# A minibinder for the BAR domain of sorting nexin-30

A tyrosine lies at the heart of this site on the BAR domain of zebrafish (Danio rerio) sorting nexin-30, on a helical surface rich in acidic side chains. We follow a ranked series of variants of a 94-residue minibinder against it. All structures and binding outcomes here are computed, and would need experiments to confirm them.

Target sequence: KLRGRPVEFAAMGEYLDMFTQKLGTIDRIAQRIIKEQTEFLMELREYGPVYSSWSSFEEDLHEPLEGVSGCVSNCSSALEELTEDMSEDFLPVLREYVLYIESMKNVLKKRDQVQAEYETKLEAVVFREDKKTPMPTDVEKCQDRVECFNADLKADWDRWQNNKRQDFRQLLTGMADKNIQYYEKCLAAWESLIPLLQDKQDAKGE

Starting binder: MSQFQKNLDKIEEAIEEGAKSGSIDETASFALDKVKELAEEASAKPTIGAQLRDIHRYLEIAKQMRAVRSAHRKGKITDEEALKRLREVVKSFR

A model of the two together, with the target as the first chain:
Amino acid sequence: KLRGRPVEFAAMGEYLDMFTQKLGTIDRIAQRIIKEQTEFLMELREYGPVYSSWSSFEEDLHEPLEGVSGCVSNCSSALEELTEDMSEDFLPVLREYVLYIESMKNVLKKRDQVQAEYETKLEAVVFREDKKTPMPTDVEKCQDRVECFNADLKADWDRWQNNKRQDFRQLLTGMADKNIQYYEKCLAAWESLIPLLQDKQDAKGE
Amino acid sequence: MSQFQKNLDKIEEAIEEGAKSGSIDETASFALDKVKELAEEASAKPTIGAQLRDIHRYLEIAKQMRAVRSAHRKGKITDEEALKRLREVVKSFR
């Protein structure tokens, strides 16, 4: 009985299906990234202390080796923070956004039901040969209902799209900022280590 | 009073219940769990424009609460300030 979803609304549905798929793919890959980062973090937590342990057997290298251990410890803490931020502040937003996508899909499904009711009533009238008879009132009410629903849905769609654009600009900017903070902390840790690796007589740039 | 406004009361109750623990992490987690529950309940019902707006408002509440929790975990705000901000998030959506 449906004559197919109008092109405009079909495009909305296709977009929502595509978006759900993309978010699912990002979620799966991001979970793997978190797993790999956690494994790397565990290695760093074994790696750093070896330098501190080694330093206890050295005189000239004691301070340099403690420096390496401290640098690795600082990088480990930064990585743990990034990993926690991704797990706690990024992934839940993606999963919650699926709820918002599903709610918009449900509005589209309701639209289809309203359209089908109208088309059924219109079909029952389509074989009338007497054009002098006005359209029955209940068919006109169903048509008005469809037109109102479609107009409201288009406004809802525009708002949904604007919210999505704004929300994801904020989310992705936050992700970028957290990655920048991680790299900055690691950079600072390695830069602080360099002087500790130099002989005190080598500090000629002061 | 709208169902959304009644649900804000439930989120405030979750904040106060979580606050009994003395832990901002537990307080925020308790509140976030409630927000998620309410968003799931809302998304399971037939959806119209007003309900779309309410679902998005739950997502916004959750985002702001996560920001408070994050700032607290990083030492940028005190326990007292974090609890104040969690309460303010709910009030801002009334």

The tyrosine is the target's Y100, and I55, H56 and L59 of binder helix 3 rest against it. Further along that helix, R66, R69, R73 and K74 form salt bridges with target carboxylates, while helix 2 touches target L99. Each round makes one or more replacements in the template, the best binder so far, and is judged against it.

## Helix 3 and the acidic stretch

Round 1 combines G49D, E60N, R66K and S70R, and the variant is predicted to be a far worse binder than the template. Binder R66 originally pairs with target E96, while G49 and S70 graze target D156 and D89. The variant cannot be placed reliably on the target, and we cannot single out any one replacement.

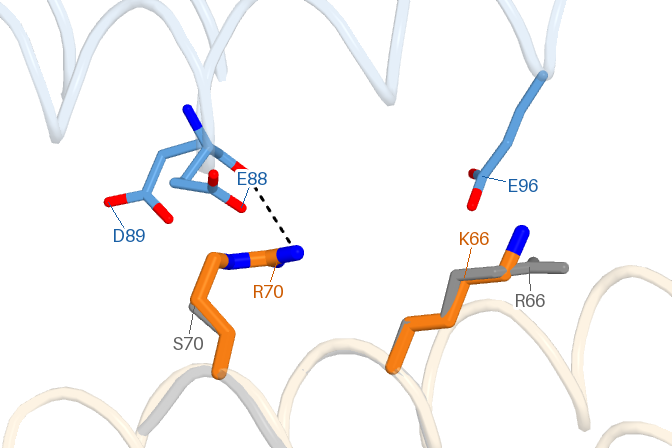
R66K and S70R near target E88, D89 and E96, with the old binder laid onto the new pose, old side chains gray, new ones orange and target residues blue. In every panel, a dashed line is a polar contact in that particular model; the text counts only contacts that most of the models share.

In round 2, the computed binding call for R73Y is a loss. The arginine's salt bridge to target E84 becomes a hydrogen bond and a packing contact. A neutral ring appears to be a poor substitute for a positive charge among these carboxylates.

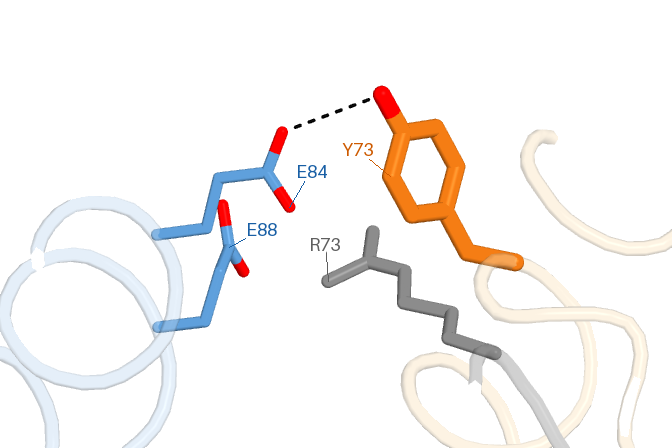
R73Y beside target E84 and E88.

Round 3 makes L38F, I55L, E60Q and K74H, and modelled engagement falls sharply. Binder K74 forms salt bridges with target E81 and D85, whereas histidine keeps only a hydrogen bond to E81. The new L55 touches target L99 as well as Y100, and F38 and Q60 make no lasting contact. The lost charge pairs may contribute, but K74H is not tested alone.

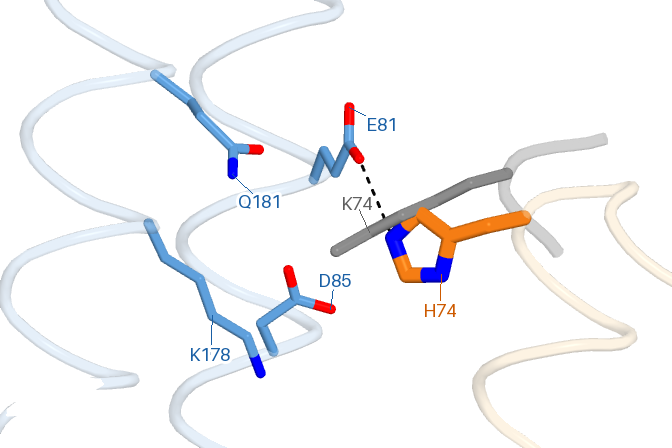
K74H with target E81, D85, K178 and Q181.

## Around target Y100 and D156

Round 4 tries H56R, and the expected effect on affinity is strongly detrimental. Both side chains lie against target Y100 and N163, and arginine turns a hydrogen bond with target D167 into a salt bridge. That looks attractive, and although binder L59 loses touch with target Y97, the contacts do not explain so large a drop.

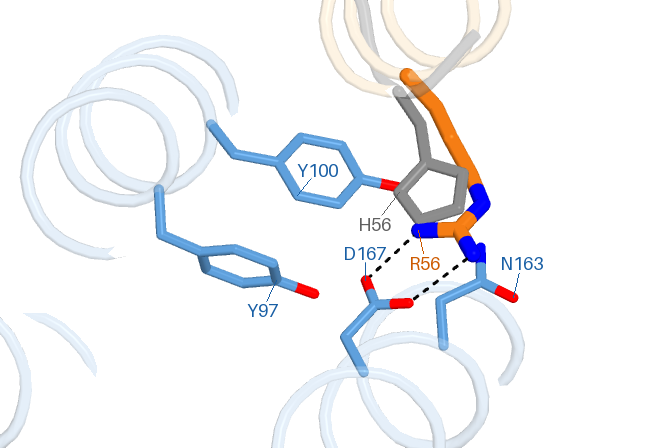
H56R among target Y97, Y100, N163 and D167.

According to the structural model, H56N with K63Y in round 5 leaves binding about the same. The binder shifts: position 56 leaves target Y100 and D167 to hydrogen-bond with N163 and the backbone of D156 and W160. Binder Y63 keeps contact with target Q170 and adds Q166. A different arrangement brings no clear advantage, so the template stays.

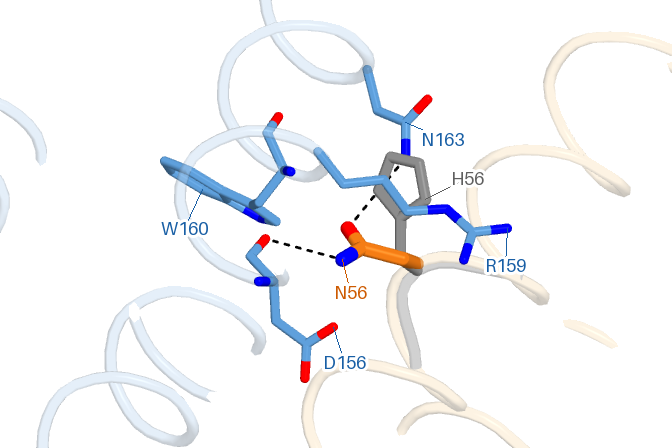
H56N with target D156, R159, W160 and N163, the old binder laid onto the new pose.

Round 6 pairs H56M with L59S, giving a much worse predicted binder. In the template both positions cover target Y100, and L59 also meets target E96 and Y97. The variant has no dependable pose. Losing the leucine's nonpolar bulk or the histidine's hydrogen bond could each be responsible.

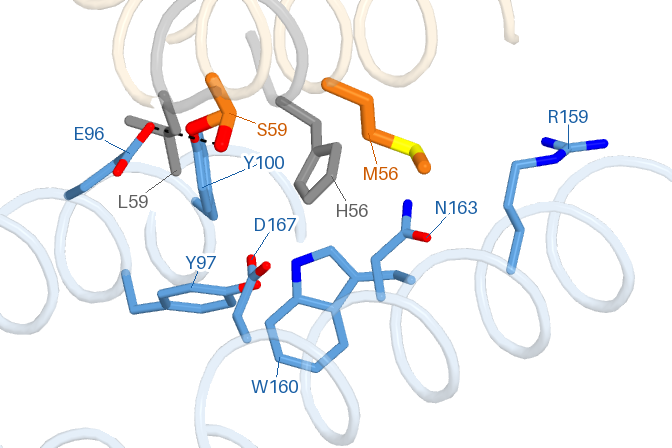
L59S and H56M with target E96, Y97, Y100, N163 and D167.

For G49R in round 7, the predicted binding call is a loss. Where glycine only brushes target D156, arginine forms salt bridges with D152 and D156. It also approaches the like charge of target R159, and the distant bridge from binder R73 to target E84 disappears. A long, charged side chain may cost more here than its new pairs repay.

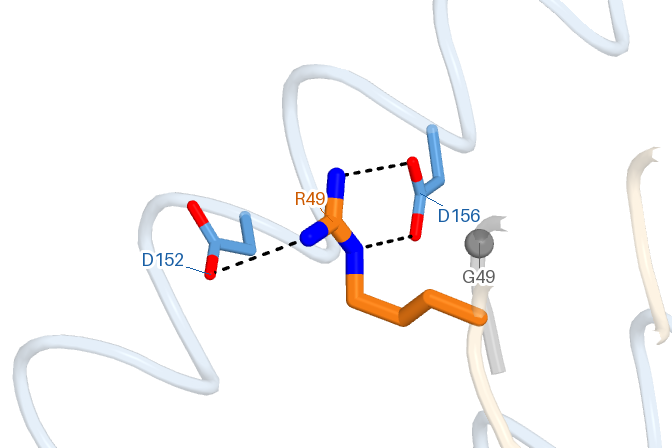
G49R beside target D152 and D156.

Round 8 tests H56T, and computed engagement is greatly reduced. No trustworthy pose emerges to compare with the histidine's contacts at target Y100, N163 and D167. Threonine is short, branched and a modest helix former, so it may fit this position poorly. The starting design remains the template.

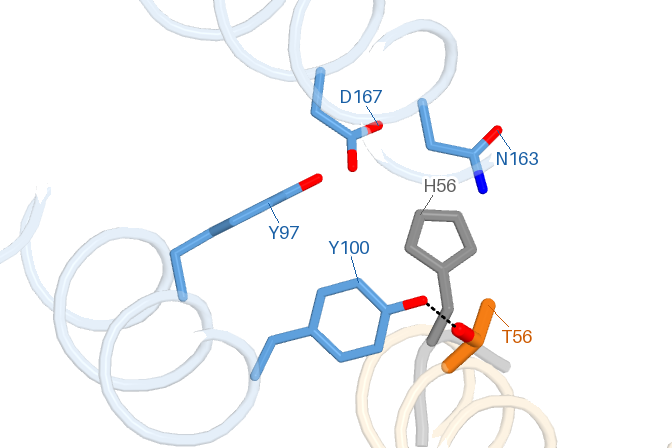
H56T with target Y97, Y100, N163 and D167.

## Helix 2, the loop and the face of helix 3

Round 9 brings S43N and G49P, with a slightly beneficial effect expected on affinity. Binder S43 simply touches target L99, while asparagine hydrogen-bonds to the L99 backbone, lies against S103 and reaches N106 through its own backbone. Proline, like glycine, hardly meets target D156. The new contacts are mostly at position 43, but the two effects are not separated. Both replacements enter the template.

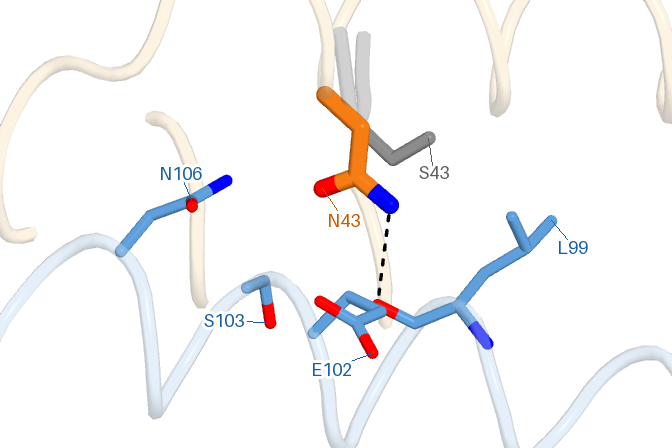
S43N with target L99, E102, S103 and N106.

In round 10, the model finds binding essentially unaffected by N7V, K36S, I55Q and A62R. Arginine turns a glancing contact with target E96 into a salt bridge, while glutamine at 55 keeps target Y100 but gives up L99 and S103. Binder positions 7 and 36 make little or no contact. A gain and a loss may cancel, and nothing is carried forward.

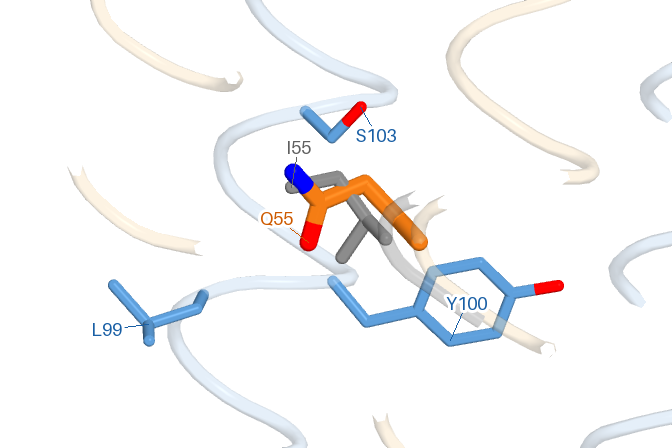
I55Q near target L99, Y100 and S103.

Round 11 combines P46I, H56R, A62R and K74H, and the variant is predicted to bind better than the template. In the loop, isoleucine extends the proline's contact with target N106 to the nonpolar V107. Binder R62 forms a salt bridge with target E96, and R56 forms one with D167 while hydrogen-bonding to Y97. Binder H74 exchanges the lysine's salt bridges to target E81 and D85 for hydrogen bonds.

All four join the template, and none can take individual credit. Notice that H56R alone is a large predicted loss in round 4: either its companions outweigh it, or its effect depends on its surroundings.

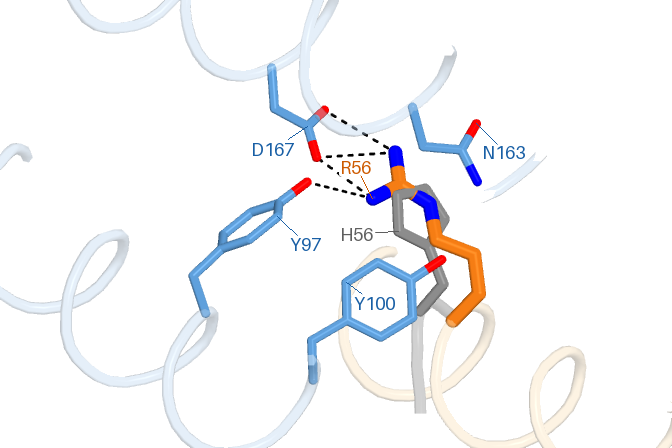
H56R with target Y97, Y100, N163 and D167.

The computed call for D25R in round 12 is a gain. The aspartate on binder helix 2 has no stable partner, whereas arginine reaches target E88 in a salt bridge. Reversing the charge plausibly suits this acidic stretch. Binder R56 also rearranges, bonding to target Y100 and D156, so the benefit may not be purely local. D25R is kept.

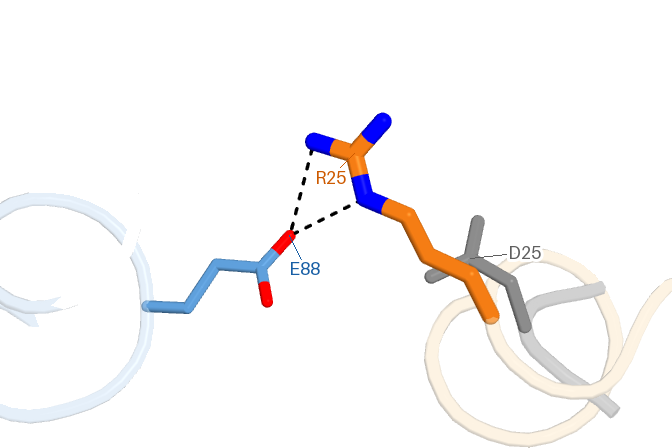
D25R beside target E88.

## The central patch and its flanks

Round 13 makes R56W, R62Y, R69K and R73N, and modelled engagement drops far below the template's. Binder W56 and Y62 still lie against the target, but without the salt bridges to its D156 and E96. K69 loses hold of target E88, and N73 scarcely reaches it, where arginine pairs with D85, E88 and D89. The combined loss of charge pairing is a likely cause, though we cannot apportion it.

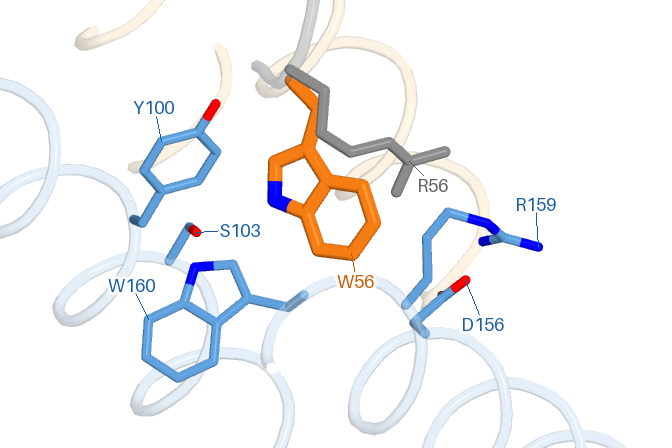
R56W with target Y100, S103, D156, R159 and W160.

Round 14 tests P49N, whose expected effect on affinity is severely detrimental. In the current template, the proline nestles against target V107, F149, D152 and L153. Asparagine hydrogen-bonds to D152 but abandons the nonpolar neighbours. Together with round 7, this suggests that a compact, nonpolar residue suits the spot better than a polar one.

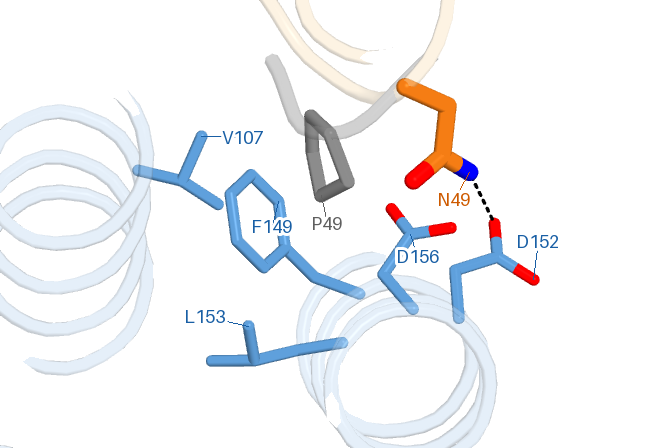
P49N among target V107, F149, D152, L153 and D156.

According to the model, I55Y with L59R in round 15 decreases binding. The tyrosine keeps target Y100, adds L99 and hydrogen-bonds to the E96 backbone. The arginine gains salt bridges with target E96 and D167 but loses the leucine's contact with Y100. Perhaps these polar additions fail to repay disturbed packing around the ring, though either replacement could be responsible.

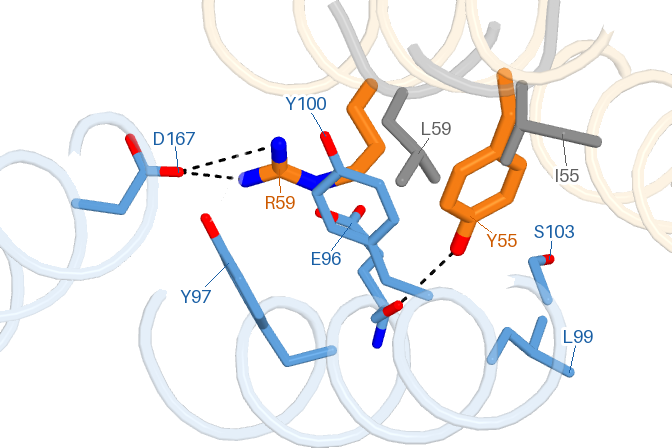
L59R and I55Y with target E96, Y97, L99, Y100, S103 and D167.

## The two ends of helix 2

With R25K, round 16 gives a variant predicted to bind about as well as the template. The salt bridge moves from target E88 to E84, suggesting that positive charge matters more here than the exact partner. The template keeps its arginine.

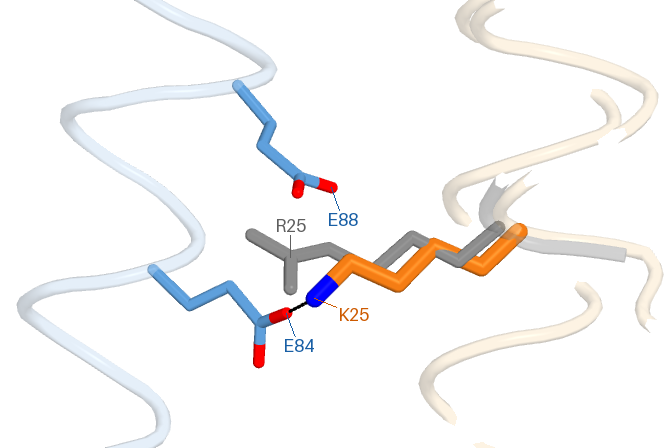
R25K beside target E84 and E88.

In round 17, the predicted call for N43A is a loss. The asparagine rests on target L99 and S103 and hydrogen-bonds with S103 and N106. Alanine offers only a backbone hydrogen bond to N106. This single replacement suggests that the amide side chain helps secure this end of helix 2.

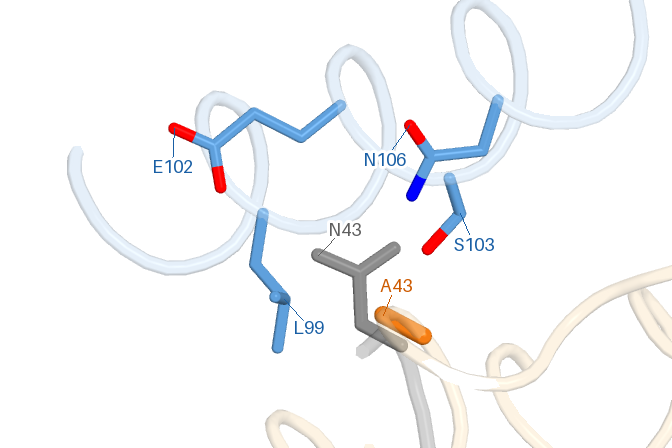
N43A with target L99, E102, S103 and N106.

## The whole interface

The best design is the template from round 12, carrying D25R, S43N, P46I, G49P, H56R, A62R and K74H. It is predicted to bind far better than the start, and its interface is modelled with confidence.

Final binder: MSQFQKNLDKIEEAIEEGAKSGSIRETASFALDKVKELAEEANAKITIPAQLRDIRRYLEIRKQMRAVRSAHRHGKITDEEALKRLREVVKSFR

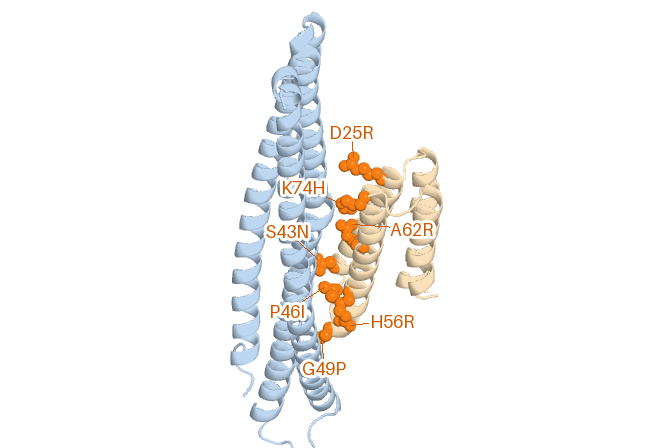
The final complex, with the target pale blue, the binder pale orange and side chains that differ from the start as orange spheres.

The predictions favor a nonpolar core, with binder L52, I55 and L59 against target Y100, I46 against V107, and a compact P49 against V107, F149 and L153. Beside it, they favor a hydrogen-bonding asparagine at binder position 43, facing target S103 and N106.

Along the acidic stretch they favor positive charge: binder R62 and R66 at target E96, R69 at E88, and R73 among D85, E88 and D89. Either arginine or lysine serves at binder position 25.

They disfavor polar or charged residues at binder position 49, trimming N43 to alanine, and removing the charge at 73. Variants with a polar residue at 59 also fare worse, though none isolates that change. Position 56 calls for particular care: arginine belongs to the best design yet is a large predicted loss on its own, so any replacement there should be judged together with its neighbours.